The target was a TPM domain-containing protein from Pseudomonadota.

Target sequence: MEMRRFVKHLLTPGWWVRRAFRWPDRQAIRNAVATSELSHRGEIRFAAEGPLPLSNLLSGQTTRARATQLFDMLGVGNTREASGVLIYVQLVDRRVEILADHGIADRIAPTEWERICREMEVAFAQGDWRRGALEAIERTTQLLTVHFPGRPGNPNELEDSPRFF

Starting nanobody, numbered sequentially along the chain: QVQLQESGGGLVQAGGSLRLSCAASGRTDSIVVMGWFRQAPGTEREFVAAINVSNVRTYYADSVKGRFTISIDKAKNTVYLQMNSLKPEDTAVYYCAAVTMDPGGELYEYWGQGTQVTVSS

Predicted starting complex, target first:
């Protein structure tokens, strides 16, 4: 664990995520997720986090490891077709991870997910939190629509509301 | 701009105690956090303890909580690690680290050369 990363998380206020994603931004993200799920069989969850919890920080938890933990905690795996997708933003590290359940992961090249992550990170470096999130949802939607097109009566199995920590 | 010098390492029997010191020199007024990391052969460097210089809040890895105590003497710009109830698993090179913040809010880290602690069974 880098000492600088440790101090950055300690010194960043817990409320900073609310400054990056204000109420209208959160509603736009919720609406984008809800609209996205009309066109495909995937189930998208969006989560953003400010400083890591202290115990996770002290253990040196990576952004990917945290994303995996949140995937489980938010129940993203609770779909009948293993069709959950988590978009996770670590605001202090300015890192993005996209995790797809196994019903999706084997059919979409990892480089497609990586491209979306890198584009989000570019927007975040410019302070464009809302734009980066919405573009990521749109790009994820395009991938899911091609590989897992929607069908009549497809249930919405995960909550559309984003989570902010 | 900051130099760190560790001292106090050595050989000790399991159950024994050691006190490590880390003296900071140079532009020490910008230091915001000081702490200790350790590295055993064949492992990654791991966090041990840290102290926020301004409010003296302390942080510990679970593996050392209750046995190690970090403290600071601000007048001497020196941080200490009191290590009690030492175990062979505590054998490592112990590194002092400091983080400074410039007026623009940028963070810079500095490391000492390390001091060996060996705990025999």
């Amino acid at each position: 664990m880098e000492m600088r990363r440790f101090v950055k998380h300690l010194l960043t206020p817990g409320w900073w995520v609310r400054r990056a994603f204000r109420w209208p931004d959160r509603q736009a993200i919720r609406n984008a997720v809800a609209t996205s799920e009309l066109s495909h069989r995937g189930e998208i969850r969006f989560a953003a986090e400010g400083p890591l919890p202290l115990s996770n920080l002290l253990s040196g938890q990576t952004t990917r490891a945290r994303a995996t933990q949140l995937f489980d905690m938010l129940g993203v795996g609770n779909t009948r077709e293993a069709s959950g997708v988590l978009i996770y933003v670590q605001l202090v590290d300015r890192r993005v991870e996209i995790l797809a359940d196994h019903g999706i992961a084997d059919r979409i090249a990892p480089t497609e997910w990586e491209r979306i992550c890198r584009e989000m990170e570019v927007a975040f470096a410019q302070g464009d939190w809302r734009r980066g999130a919405l573009e990521a949802i749109e790009r994820t939607t395009q991938l899911l629509t091609v590989h897992f097109p929607g069908r009549p009566g497809n249930p919405n199995e995960l909550e559309d509301s984003p989570r902010f920590f | 701009q900051v130099q760190l010098q560790e001292s106090g390492g050595g050989l000790v029997q399991a159950g024994g105690s050691l006190r490590l010191s880390c003296a900071a020199s140079g532009r020490t007024d910008s230091i915001v956090v000081m702490g200790w990391f350790r590295q055993a052969p064949g492992t990654e460097r791991e966090f041990v303890a840290a102290i926020n210089v301004s409010n003296v809040r302390t942080y510990y890895a679970d593996s050392v909580k209750g046995r190690f105590t970090i403290s600071i003497d601000k007048a001497k710009n020196t941080v200490y690690l009191q290590m009690n109830s030492l175990k062979p698993e505590d054998t490592a090179v112990y590194y002092c680290a400091a983080v400074t913040m410039d007026p623009g809010g940028e963070l810079y880290e500095y490391w000492g050369q390390g001091t060996q602690v060996t705990v025999s069974s």

All structures and changes in binding described here were computed, and none was measured experimentally.

## Candidate 1: Asparagine at 109

With asparagine in place of Glu109, in the nanobody's CDR3, predicted binding was weaker. The glutamate had rested against the target's Met3 and Arg4 and formed hydrogen bonds to their backbone. Asparagine is shorter and uncharged, so it may have been unable to maintain this arrangement, although the complex was too uncertain to show its contacts. The starting design remained the parent sequence.

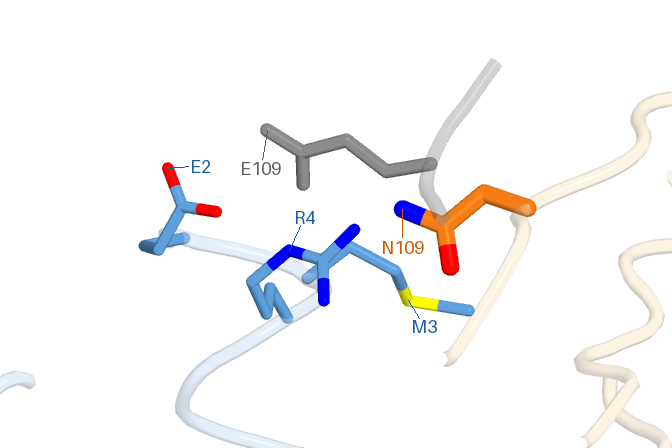
Asparagine in place of Glu109 near the target's Glu2, Met3 and Arg4, with the old side chain gray, the new one orange and target residues blue. Dashes in these pictures mark polar contacts in a single prediction; a bond that most other predictions lack is treated as absent in the text.

## Candidate 2: Glutamine at 109

Glutamine in place of Glu109 was disfavored by the calculation and was not kept. Again, the nanobody could not be placed reliably. Glutamine has the reach of glutamate without its charge, which suggested that length alone did not sustain the hydrogen bonds to the target's backbone.

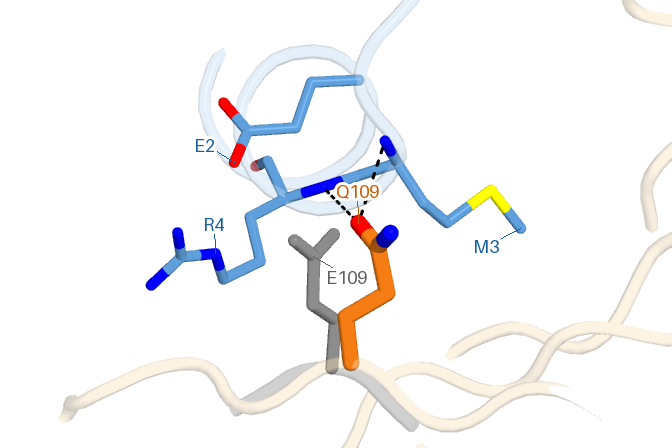
Glutamine in place of Glu109, with the target's Glu2, Met3 and Arg4.

## Candidate 3: Three mutations in CDR3

This candidate combined glutamine in place of Leu107, proline in place of Tyr108 and tryptophan in place of Glu109, and its predicted binding was much weaker. In the parent sequence, which was retained, Leu107 lay against the target's Arg4, Val7 and Lys8, Tyr108 grazed Arg4, and Glu109 bonded to the target's backbone. No dependable binding geometry emerged. Added polarity, a constrained backbone or a bulky ring could each have contributed.

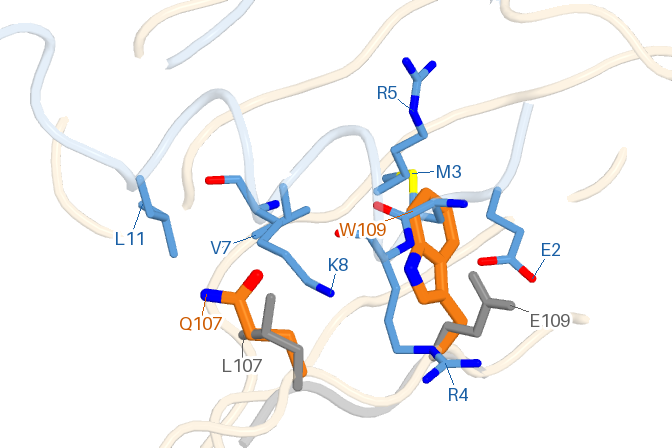
Glutamine in place of Leu107 and tryptophan in place of Glu109, laid onto the earlier pose near the target's Met3, Arg4, Val7 and Lys8.

## Candidate 4: Isoleucine at 107

The calculation disfavored isoleucine in place of Leu107, so leucine stayed. Both residues are hydrophobic and equal in size, but isoleucine branches closer to the backbone. That shape may have fitted less well against the target's Arg4, Val7 and Lys8, though the modelled complex was too uncertain to confirm it.

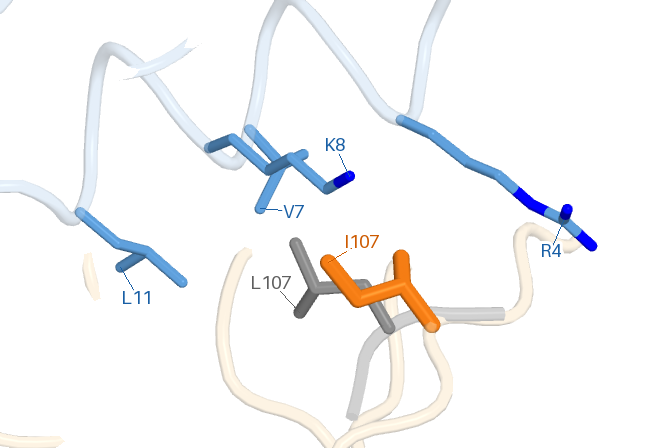
Isoleucine in place of Leu107, with the target's Arg4, Val7, Lys8 and Leu11.

## Candidate 5: Phenylalanine at 109

Phenylalanine in place of Glu109 made predicted binding much stronger, and this candidate became the parent sequence. The ring gave up glutamate's hydrogen bonds but stayed against the target's Met3 and Arg4 and also reached Val7. Burying this largely nonpolar surface probably offered something the two amides could not.

The nanobody also shifted on the target. Its Glu106 formed a salt bridge with Arg4, the backbone of its Leu107 hydrogen-bonded to the same arginine, and its Tyr59 bonded to the backbone of the target's Leu10. Meanwhile, the nanobody's Val33, Val99 and Leu107 lost contact with the target's Val7, Met3 and Lys8, respectively. The gain may therefore have reflected the whole rearrangement.

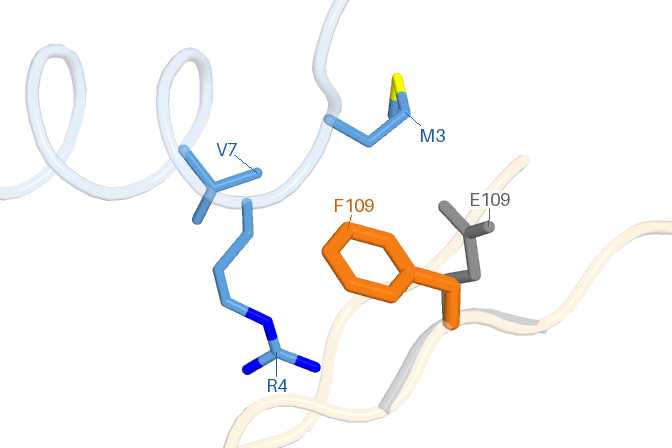
Phenylalanine in place of Glu109 near the target's Met3, Arg4 and Val7, with the old binder laid onto the new pose.

## Candidate 6: Leucine at 33

In CDR1, leucine in place of Val33 was favored by the calculation and was carried forward. Valine had touched the target's Leu11, whereas the longer leucine met Val7 and Leu10. These residues lie close together on a helix, and leucine may have filled the space beside them better in this parent sequence.

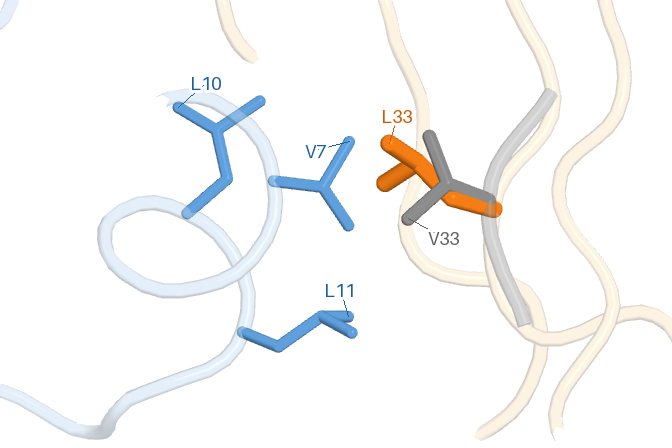
Leucine in place of Val33, with the target's Val7, Leu10 and Leu11.

## Candidate 7: Aspartate at 107

Predicted binding was much weaker with aspartate in place of Leu107, and the mutation was dropped. Aspartate formed a salt bridge with the target's Arg4 but lost leucine's backbone hydrogen bond to that residue and its close fit against Arg4 and Val7. The nanobody's Glu106 lost its own salt bridge, and its Leu33 left the target's Val7 and Leu10. The new charge pair thus appeared to replace an existing one at the cost of hydrophobic contact.

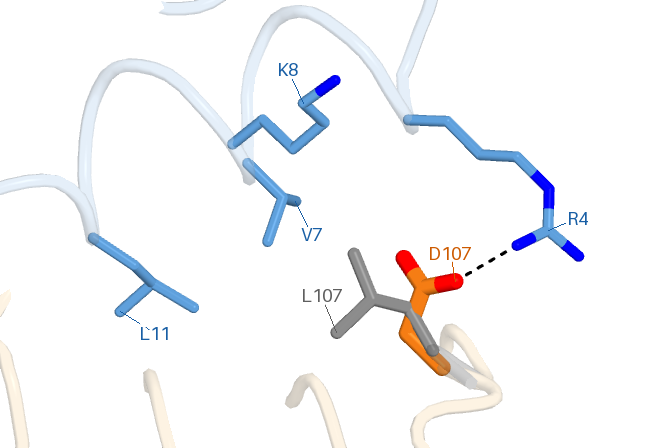
Aspartate in place of Leu107, with the target's Arg4, Val7, Lys8 and Leu11.

## Candidate 8: Glutamate at 107

Glutamate in place of Leu107 was disfavored, and the parent sequence stood. It too exchanged leucine's interactions for a salt bridge with the target's Arg4. The other losses seen with aspartate did not appear, perhaps explaining the smaller penalty. Together with isoleucine, the acids suggested that this position needed both leucine's nonpolar character and its shape.

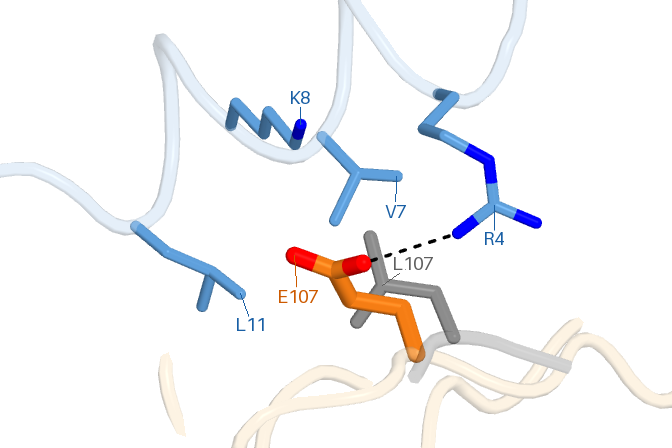
Glutamate in place of Leu107, with the target's Arg4, Val7, Lys8 and Leu11.

## Candidate 9: Glutamate at 109

Glutamate in place of Phe109 restored the starting residue, and the calculation strongly disfavored it. Glutamate bonded to the backbone of the target's Met3 and formed a salt bridge with Arg4, but did not reach Val7. The nanobody shifted, bringing its Leu33 and Tyr59 against the target's Phe6 while Leu33 lost the target's Leu10 and Tyr59 lost its hydrogen bond. Polar bonds apparently could not replace the ring and the arrangement it supported, so phenylalanine stayed.

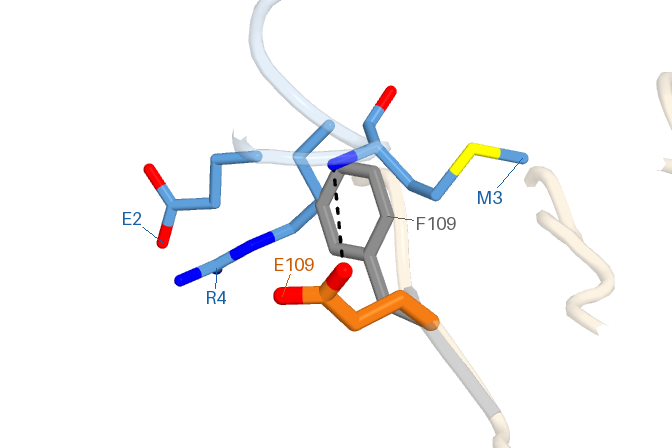
Glutamate in place of Phe109 near the target's Glu2, Met3 and Arg4, with the old binder laid onto the new pose.

## Candidate 10: Valine at 59

Valine in place of Tyr59, in CDR2, gave weaker predicted binding and was not adopted. Valine still touched the target's Leu10 and also met Leu54, but could not hydrogen-bond to the Leu10 backbone. The nanobody's Leu33 lost Leu10 as well, while its Trp111 gained the target's Met3. Because ring and hydroxyl were removed together, this candidate could not show which mattered.

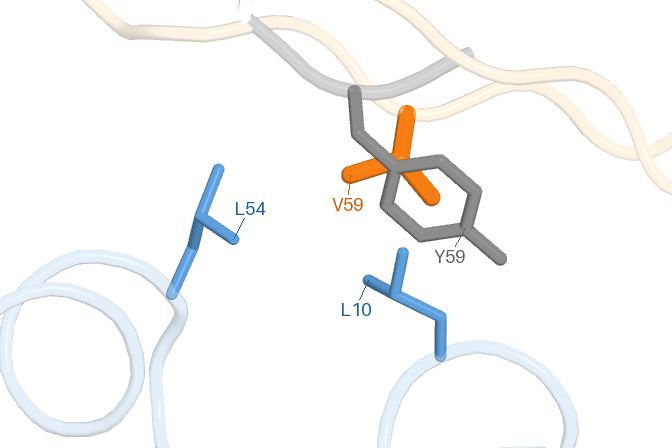
Valine in place of Tyr59, with the target's Leu10 and Leu54.

## Candidate 11: Asparagine at 109

With asparagine in place of Phe109, predicted binding was far weaker. Of the ring's partners on the target, Met3, Arg4 and Val7, asparagine kept only Met3. The backbone hydrogen bond from the nanobody's Leu107 to Arg4 also disappeared, and new contact between its Phe47 and the target's Leu54 did not compensate. Phenylalanine, which was retained, seemed to help position the neighboring loop residues.

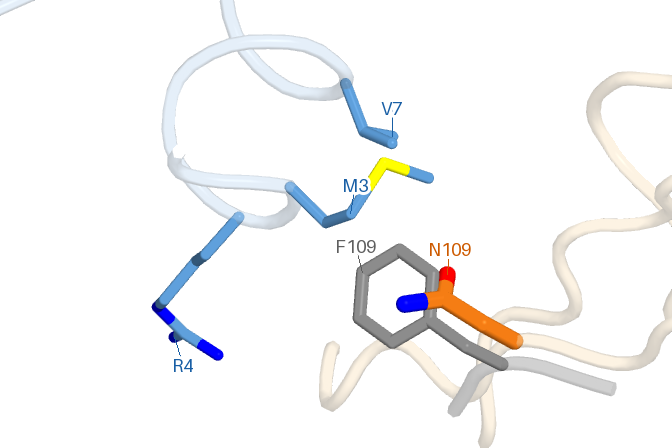
Asparagine in place of Phe109, with the target's Met3, Arg4 and Val7.

## Candidate 12: Phenylalanine at 33

The calculation strongly disfavored phenylalanine in place of Leu33, leaving the parent sequence unchanged. The ring kept the target's Leu10 but exchanged Val7 for Leu11, and the nanobody's Trp111 picked up the target's Met3. These contacts alone did not explain so large a loss. A rigid ring may have been too bulky for a site that accommodated valine and leucine.

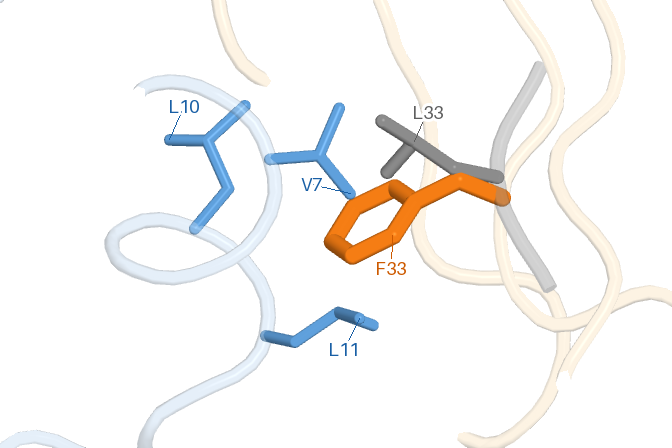
Phenylalanine in place of Leu33, with the target's Val7, Leu10 and Leu11.

## Candidate 13: Three mutations in CDR1 and CDR2

This candidate combined leucine in place of Gly35, leucine in place of Asn52 and phenylalanine in place of Tyr59, and its predicted binding was stronger. It became the parent sequence. Gly35 had made no consistent contact, while Leu35 brushed the target's Phe6. Asn52 had only grazed the target's Leu11, while Leu52 settled against it. Phe59 stayed on the target's Leu10 without tyrosine's hydrogen bond, although the nanobody's Leu33 lost that leucine.

All three mutations added hydrophobic character opposite nonpolar residues, a plausible source of the gain, but none could be credited alone. The hydroxyl at 59 was dispensable, at least in this combination.

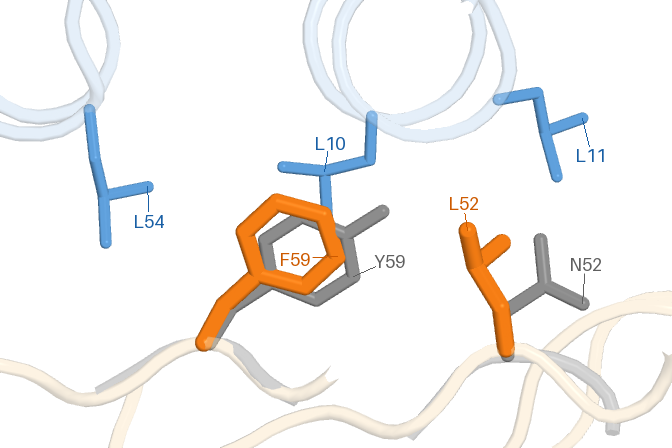
Phenylalanine in place of Tyr59 and leucine in place of Asn52, with the target's Leu10, Leu11 and Leu54.

## Candidate 14: Asparagine at 109

Asparagine in place of Phe109 was disfavored in the new parent sequence too, and was discarded. It made only glancing contact with the target's Met3, and the nanobody's Leu107 again lost its backbone hydrogen bond to the target's Arg4. Although the framework's Phe37 gained the target's Met1, the ring still appeared necessary to hold CDR3 in position.

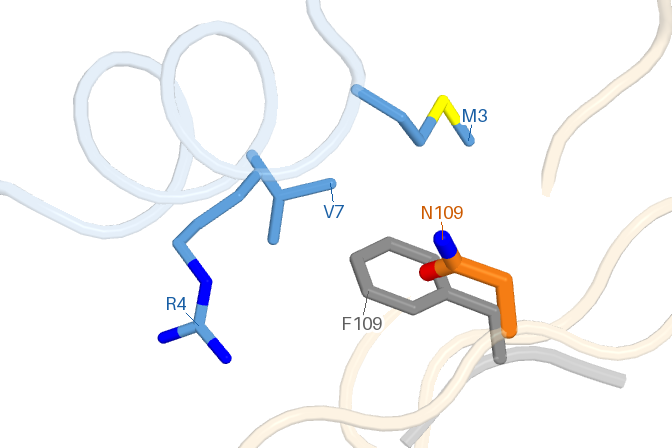
Asparagine in place of Phe109, with the target's Met3, Arg4 and Val7.

## Candidate 15: Valine at 33

Valine in place of Leu33 left predicted binding about the same, and leucine was kept. Position 33 exchanged the target's Val7 for Leu11, while the nanobody's Leu52 moved from Leu11 to Leu10. Its Phe37 and Phe59 gained the target's Met1 and Leu54, respectively. Leucine's earlier advantage thus seemed to depend on context, perhaps because Leu52 could now share coverage of this patch.

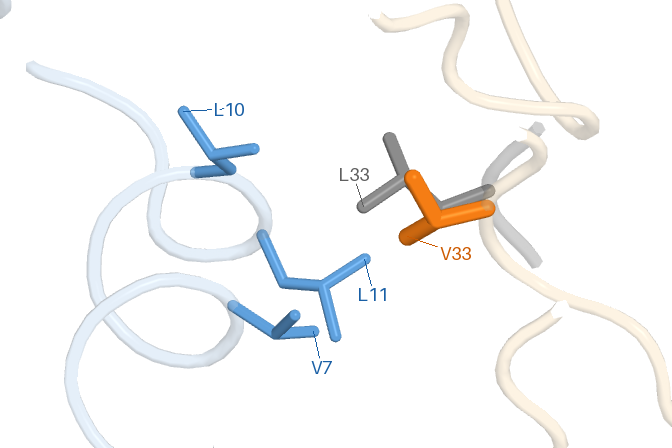
Valine in place of Leu33, with the target's Val7, Leu10 and Leu11.

## Candidate 16: Leucine at 59

Predicted binding was weaker with leucine in place of Phe59, so the mutation was not kept. Both side chains lay against the target's Leu10, and the contacts did not explain the difference. Since valine had also been disfavored here, a broad aromatic face probably suited this site better than an aliphatic side chain.

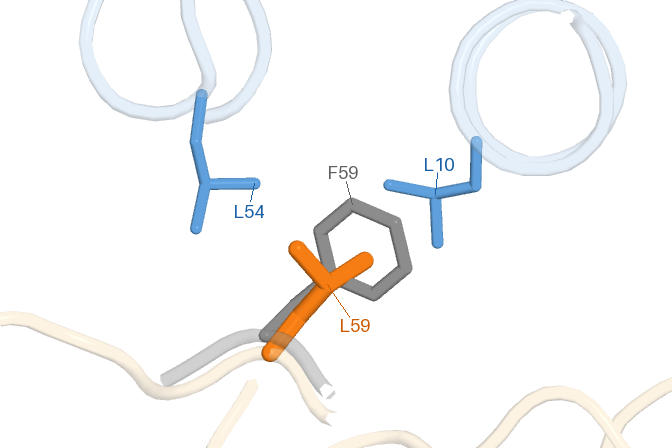
Leucine in place of Phe59, with the target's Leu10 and Leu54.

## What the predictions favored

Candidate 13 was the best design overall, with a confidently modelled interface and much stronger predicted binding than the starting nanobody. It carried the new residues Leu33, Leu35, Leu52, Phe59 and Phe109.

Final sequence: QVQLQESGGGLVQAGGSLRLSCAASGRTDSIVLMLWFRQAPGTEREFVAAILVSNVRTFYADSVKGRFTISIDKAKNTVYLQMNSLKPEDTAVYYCAAVTMDPGGELYFYWGQGTQVTVSS

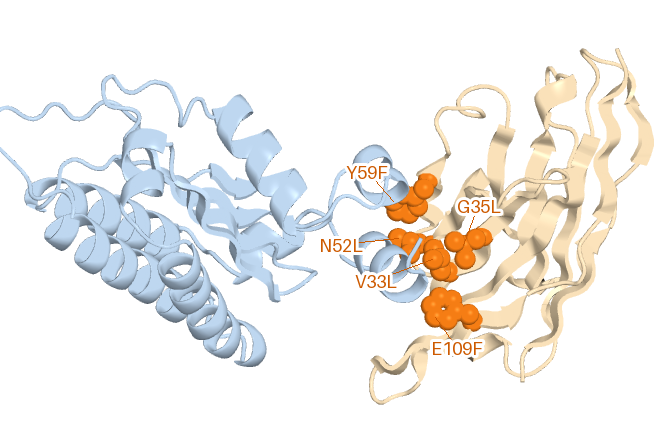
The whole final complex, with the target pale blue, the binder pale orange and side chains that differ from the start shown as orange spheres.

The predictions favored hydrophobic coverage of the target's helical Met3, Phe6, Val7, Leu10 and Leu11. The nanobody's Phe109 spanned Met3, Arg4 and Val7, and its Leu107 lay against Arg4 and Val7. The main polar partner was the target's Arg4, held by a salt bridge from the nanobody's Glu106 and a hydrogen bond from its Leu107 backbone. Around this core, the nanobody's Leu33 and Val99 met Val7, its Val32 and Leu52 met Leu11, and its Phe59 met Leu10. The framework's Phe37 covered the target's Met3, and its Phe47 covered Phe6 and Leu58.

For a binder to this site, the calculations favored phenylalanine at 109, leucine at 107, an aromatic ring at 59 and a modest aliphatic side chain at 33, with leucines at 35 and 52 supported only as part of a combination. They disfavored polar residues at 109, isoleucine at 107, phenylalanine at 33, valine or leucine at 59, and acids at 107 that traded hydrophobic contact for a salt bridge.